The target is a DUF6527 family protein from Gammaproteobacteria.

Target sequence: MIWLARIWAAIRKVVSRWFETELRTYRVEGDTLPKYIHSNHLIHLVDDGESWSAAFMCPCGCGDVLEVALIKNARQSWTLSVDAENRPTLHPSIWRTTGCRSHFWIRKGHIHWCGKTG

Starting antibody Fv, with heavy and light chains each numbered sequentially: VH: QVQLVQSGAEVKKPGSSVKVSCKASGGSLSNIVLGWVRQAPGQGLEWVGSVLAIIDTTNYARKFQGRVTITADKSSNIAYMELTSLRFEDTAVYYCARWGYELGEGENVGIRYIFDVWGQGTTVTVSS VL: QSALTQPPSASGSPGQSVTISCTGTYNDDEEFDHVSWYQQHAGKVPKLMIFEVDERPSGVPDRFSGSKSGNTASLTVSGLQAEDEADYYCSSLEFYDDRLVFGGGTKLTVL

Structure prediction before any mutation:
Amino acid sequence: MIWLARIWAAIRKVVSRWFETELRTYRVEGDTLPKYIHSNHLIHLVDDGESWSAAFMCPCGCGDVLEVALIKNARQSWTLSVDAENRPTLHPSIWRTTGCRSHFWIRKGHIHWCGKTG
Amino acid sequence: QVQLVQSGAEVKKPGSSVKVSCKASGGSLSNIVLGWVRQAPGQGLEWVGSVLAIIDTTNYARKFQGRVTITADKSSNIAYMELTSLRFEDTAVYYCARWGYELGEGENVGIRYIFDVWGQGTTVTVSS
Amino acid sequence: QSALTQPPSASGSPGQSVTISCTGTYNDDEEFDHVSWYQQHAGKVPKLMIFEVDERPSGVPDRFSGSKSGNTASLTVSGLQAEDEADYYCSSLEFYDDRLVFGGGTKLTVL
Repeated sequence: MIWLARIWAAIRKVVSRWFETELRTYRVEGDTLPKYIHSNHLIHLVDDGESWSAAFMCPCGCGDVLEVALIKNARQSWTLSVDAENRPTLHPSIWRTTGCRSHFWIRKGHIHWCGKTG
Repeated sequence: QVQLVQSGAEVKKPGSSVKVSCKASGGSLSNIVLGWVRQAPGQGLEWVGSVLAIIDTTNYARKFQGRVTITADKSSNIAYMELTSLRFEDTAVYYCARWGYELGEGENVGIRYIFDVWGQGTTVTVSS
Repeated sequence: QSALTQPPSASGSPGQSVTISCTGTYNDDEEFDHVSWYQQHAGKVPKLMIFEVDERPSGVPDRFSGSKSGNTASLTVSGLQAEDEADYYCSSLEFYDDRLVFGGGTKLTVL
């Protein structure tokens, strides 16, 4: 019994790493987000040559779509950079004030969970 | 018009602690980013840490990690910075400062320390 | 220790323009962003002059301007006046970290 549980735990670890989110940037022209956003995508919304926002599924699994402003004169704005492999980085981190209250940053497409308090 | 008023000057011995207060008036502490910045005599500005009161989260400069505690009391509209194990080099003017932007419900926060309102400063002298 | 480098001093004559630099040490895949500039007269509290690289708060004269190229941000003060004599500090966020860093400061002298 105990050895079976250890085997199942090891399998679960391996399988979970196969499904870890690695975000790729997907550019969308216009002022409207797509109705559906794939869990592996960060939508870069660009209108008339200007970066407006980045949108993606909350990485905690709560099902919420998050949108962060990229425009400079927004109340809260972020900087998006995209590498040669189309992986996004957002600066600074993202702190949700409602919902799941997740705190994380996106670095080269990977989610890095932030600890509570420094 | 938002104002930040700090507690009075302190003289402390090495190894002791100091707790500086910063009272906000004309605005709410609950929805702002409030930071602490110090300036040693003849030196430049140095960030100590900040608090985001709405989610009770703090961030500290690496230099002060383990020695500083920043808190906010939303009901009294007072923030505090406590620095422990004081050393002679902790002699400085300690400013509280805030970003005047108030967070709306449901907003994601990207922390940026844009300090548009400053307290008058609190002189802390560490002397034997 | 600051990761932002400023010249320790700068000077100009009344009516001239002066530019103060602020250089960060960021890797090739990092952006130097969220830059602010603060003015501090002797014995006074700091005052925000520029935020988000090039935005001016209400009440700051338009002769103060900001720009950025690569890892260097610049504060330009045109039409220099005697009252511009002060210390100037840049600040930015550490990349991959929500920690604030100040530059060492630049003493601006109006000749």

All structures and binding effects here are computed, and none has been measured experimentally.

The first mutant combines heavy E107Q and R112K with light E31Y and D98S, and the predicted change in binding is a large decrease. In the starting design, heavy E107 forms a salt bridge with target R75, and light D98 hydrogen-bonds to target S93. Both lose their charge, which may matter, but the mutant cannot be placed reliably on the target.

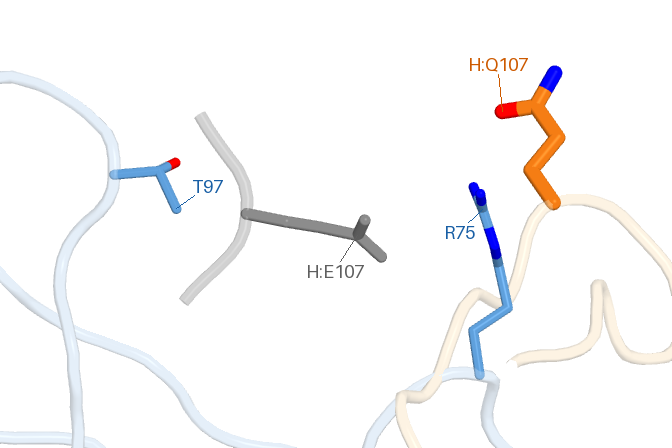
Heavy E107Q overlaid on the earlier pose near target R75 and T97, with the old side chain gray, the new one orange and target residues blue. Dashes in these pictures mark polar contacts in a single prediction; only those that persist from model to model count as bonds in the text.

Heavy G104L and R112N with light D33H and D98G appear strongly detrimental to modeled binding. The two light-chain aspartates originally hydrogen-bond to target H91 and S93, respectively. Glycine has no side chain to offer S93, though the mutant's actual contacts are uncertain.

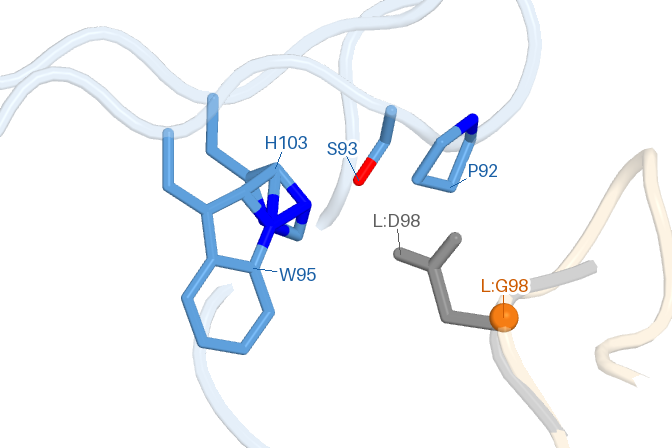
Light D98G overlaid on the earlier pose near target S93 and H103.

Relative to the running best, heavy I55L and G104A with light D29Y and E94S are predicted to disfavor complex formation sharply. Only heavy I55 has substantial contacts beforehand, against target W95 and T97. Leucine branches differently and might fit less well, but no dependable pose emerges to show this.

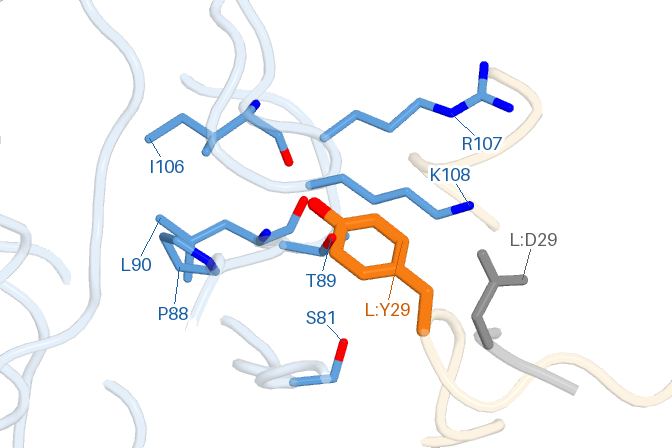
Light D29Y overlaid on the earlier pose near target T89 and K108.

The mutant with heavy L52W, N108D and R112E plus light D29T is set against the running best, and its computed binding is inferior. Heavy N108 originally rests against target W78 and I94, where a charge could be costly to bury. The new arrangement is unresolved, so this is only an inference.

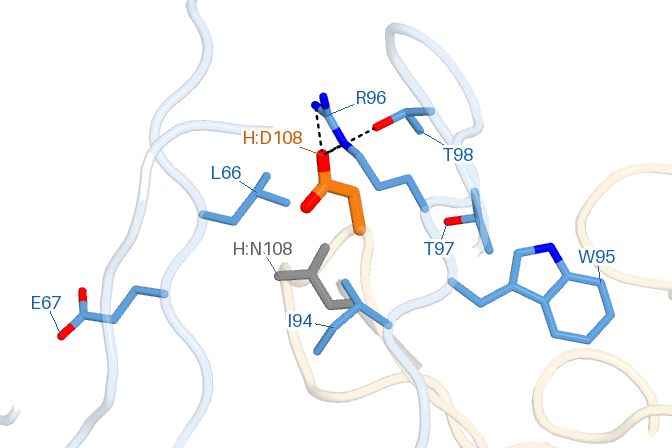
Heavy N108D near target E67, I94 and R96.

With heavy E107D and light D97T, the binder is expected to bind more avidly. The shorter heavy D107 gives up the salt bridge to target R75, keeps a hydrogen bond to target T97 and adds another between their backbones. Light position 97 has no steady contact before or after. Elsewhere, heavy N108 gains packing against target V68 and light L93 a backbone hydrogen bond to target H91, suggesting that the loops settle differently. Both replacements enter the running best.

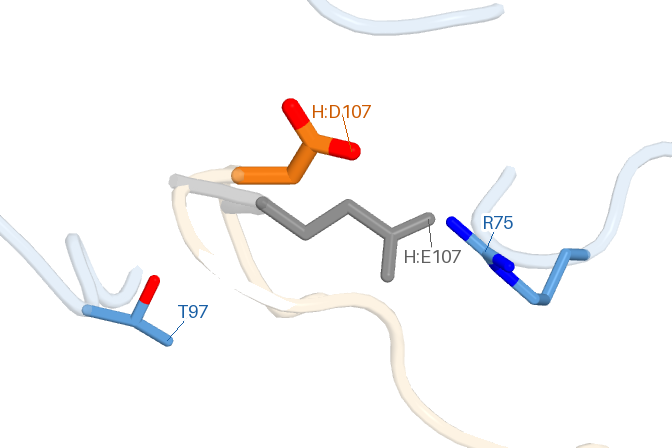
Heavy E107D near target R75 and T97.

For light E52Y and Y96P, the predicted change in binding is a decrease. Light position 52 loses its backbone hydrogen bond to target K72. Light P96 retains the backbone bond to target W105, but lacks the tyrosine's packing against W105 and R107 and its hydrogen bond to R107. Light L93 also loses contact with target H91 and P92. Any of these losses could contribute.

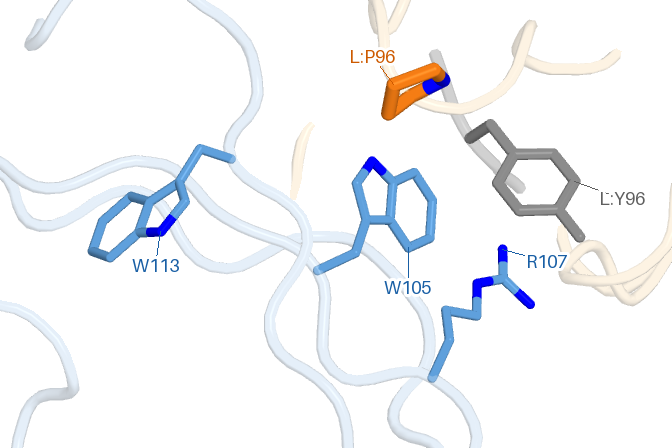
Light Y96P near target W105, R107 and W113.

Light Y96S and D98V appear highly detrimental to predicted binding. No trustworthy pose results, but serine cannot reproduce the ring's packing against target W105 and R107, and valine's side chain cannot hydrogen-bond to target S93.

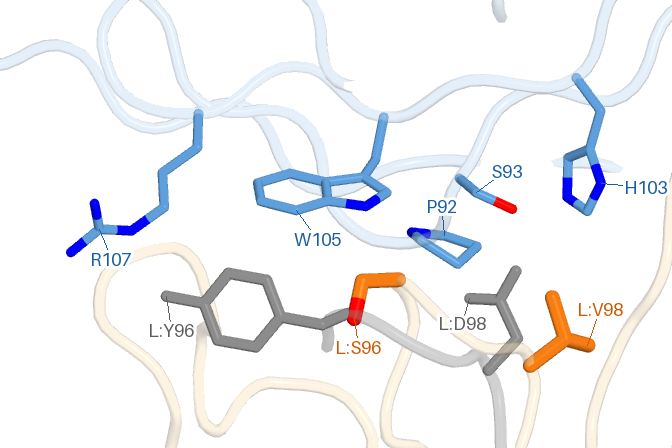
Light D98V and Y96S overlaid on the earlier pose near target S93, W105 and R107.

Heavy D107Y, N108S and R112Y with light E30L seem to disfavor complex formation in the model. Heavy Y107 keeps the backbone bonds to target T97, and heavy Y112 lies against target Q76, S77 and P92. Heavy S108, however, only grazes the surface, losing the asparagine's bond to target E67 and its packing against V68 and I94. Light L30 also trades target S81 and T89 for H91. An underfilled site at heavy 108 is one plausible cause.

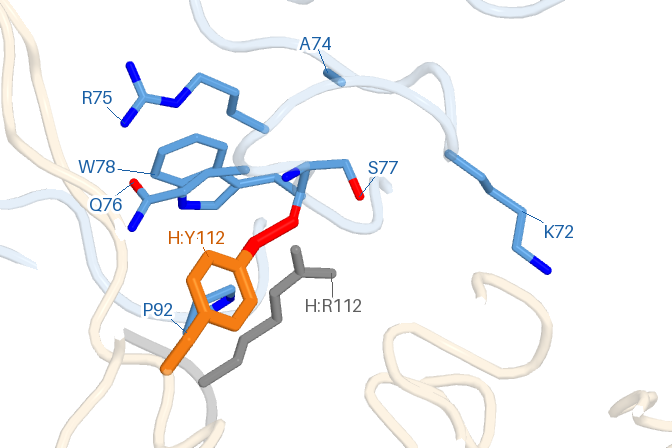
Heavy R112Y near target Q76, S77 and P92.

Set against the running best, heavy I55T and L103V with light E30R and D33S give far inferior computed binding. Threonine offers less nonpolar surface to target W95 and T97, light E30R reverses a charge beside target S81 and T89, and light D33S alters a hydrogen-bond partner of target T79. With the pose uncertain, the cause stays open.

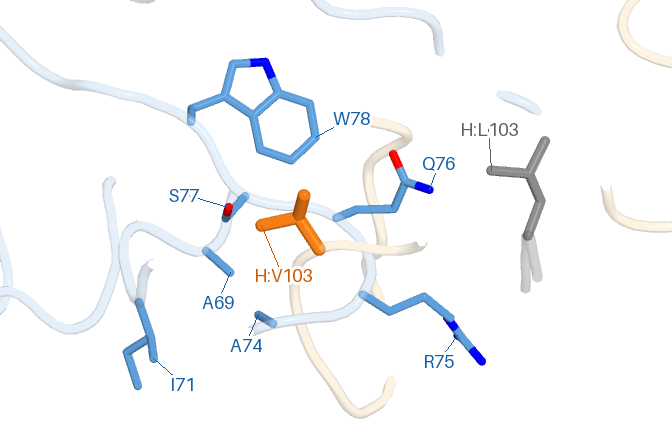
Heavy L103V overlaid on the earlier pose near target R75 and Q76.

With heavy R112L and light E55D, the binder is expected to bind much as before. Heavy position 112 exchanges a hydrogen bond to target S77 for packing against Q76 and P92. Light position 55 stops touching target K72, and light D54 loses its salt bridge to that lysine. These changes may be minor or may cancel, and neither replacement is kept.

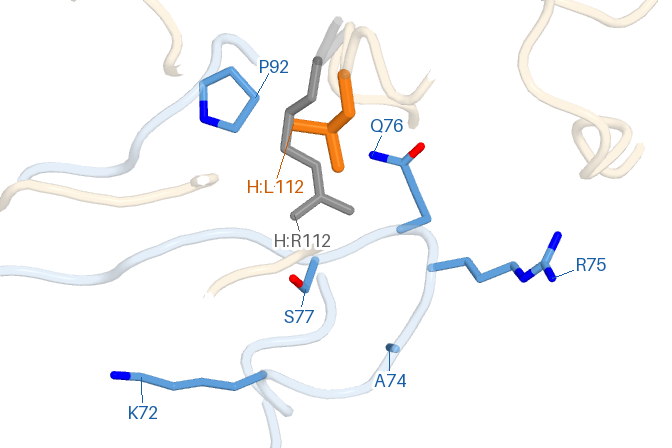
Heavy R112L near target Q76, S77 and P92.

For heavy G104W and light E30T, the predicted change in binding is essentially none. The tryptophan leans on target R75, which glycine hardly reaches, while the threonine keeps contact with target S81 but loses T89. Added contact need not bring a net gain, and the running best stands.

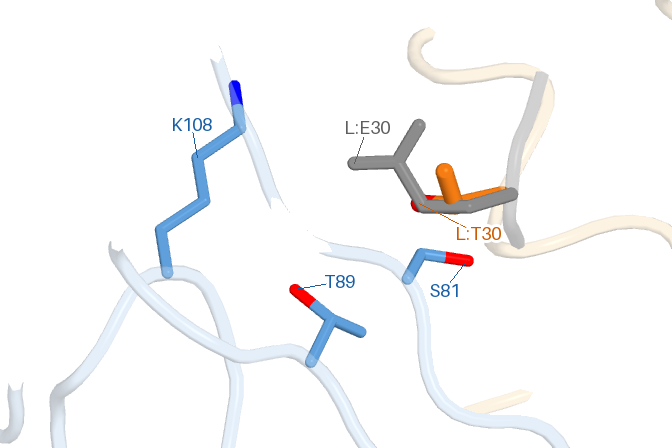
Light E30T near target S81, T89 and K108.

Heavy D107E with light E30L, Y96I and D98K appears very damaging to modeled binding. The aromatic ring against target W105 and R107 is removed, and the acid that bonds to target S93 becomes a long, positive side chain. Either could hurt, although the new contacts cannot be established.

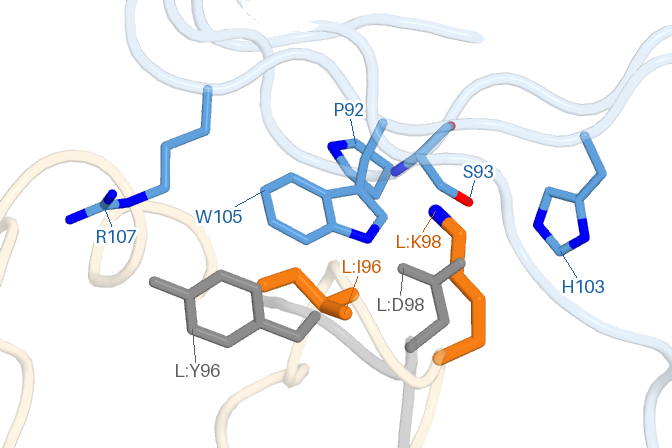
Light D98K and Y96I overlaid on the earlier pose near target S93, H103 and W105.

Relative to the running best, heavy N108V and I111P with light Y96P and D98E are predicted to favor complex formation strongly. Heavy V108 gives up the bond to target E67, but nestles against W78, I94 and R96 and makes a backbone hydrogen bond to Q76. A compact nonpolar side chain plausibly suits this partly hydrophobic patch. Heavy P111 presses against target W95, which isoleucine only brushes.

Light E98, one carbon longer than aspartate, still hydrogen-bonds to target S93, now bonds to H103 as well, and lies against H103 and W105. Light P96 again keeps only the backbone bond to target W105. It also occurs in an earlier, less favorable mutant, so it may simply be tolerated. No replacement can be credited alone, and all four are carried forward.

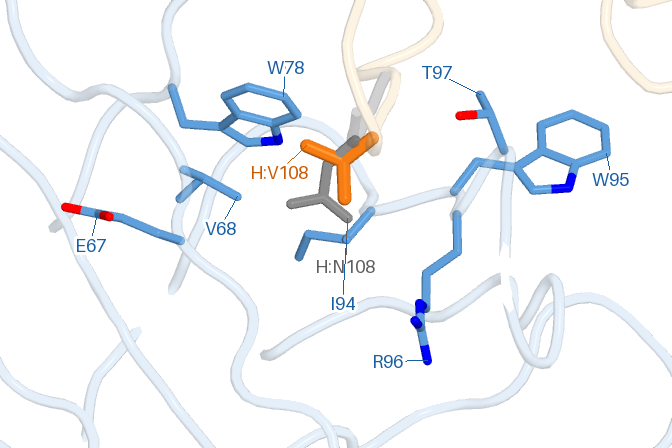
Heavy N108V near target W78, I94 and R96.

The mutant with heavy D107N and V108D plus light D28Q and F95Y is compared with the running best, and its predicted binding is far inferior. Aspartate again puts charge at the position facing target W78 and I94, while tyrosine adds a hydroxyl to a ring that contacts target W105, R107 and H112. There is no reliable pose to separate these effects.

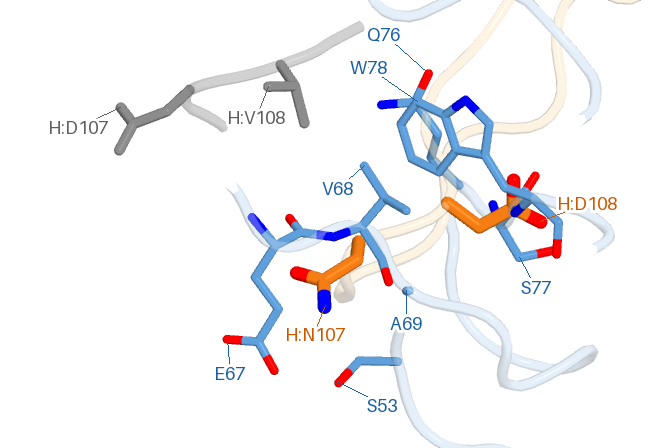
Heavy V108D and D107N overlaid on the earlier pose near target E67, Q76 and W78.

The overall best carries heavy E107D, N108V and I111P and light Y96P, D97T and D98E. It has a confidently modeled interface and is predicted to bind far better than the starting design.

Final sequence: VH: QVQLVQSGAEVKKPGSSVKVSCKASGGSLSNIVLGWVRQAPGQGLEWVGSVLAIIDTTNYARKFQGRVTITADKSSNIAYMELTSLRFEDTAVYYCARWGYELGEGDVVGPRYIFDVWGQGTTVTVSS VL: QSALTQPPSASGSPGQSVTISCTGTYNDDEEFDHVSWYQQHAGKVPKLMIFEVDERPSGVPDRFSGSKSGNTASLTVSGLQAEDEADYYCSSLEFPTERLVFGGGTKLTVL

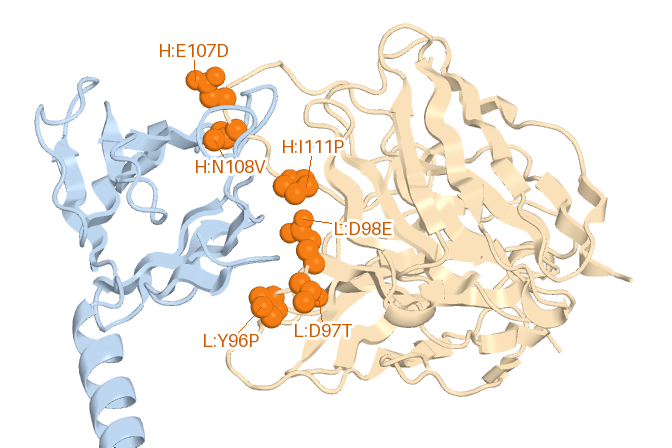
The final complex, with the target pale blue, the binder pale orange and side chains that differ from the start as orange spheres.

The predictions favor a heavy CDR3 loop held by backbone hydrogen bonds to target R75, Q76, W95 and T97, with the salt bridge from heavy 107 dispensable. Nonpolar side chains complete this region: valine at heavy 108 against target W78 and I94, and heavy L52, I55 and P111 around target W95. On the light chain, the favored design has aromatic F95 against target W105, R107 and H112, and an acid at 98 long enough to reach both target S93 and H103.

The predictions argue against aspartate or serine at heavy 108, and against losing the acid at light 98, where serine, glycine, valine and lysine all accompany large computed losses. Each was tried alongside other replacements, so these preferences remain inferences.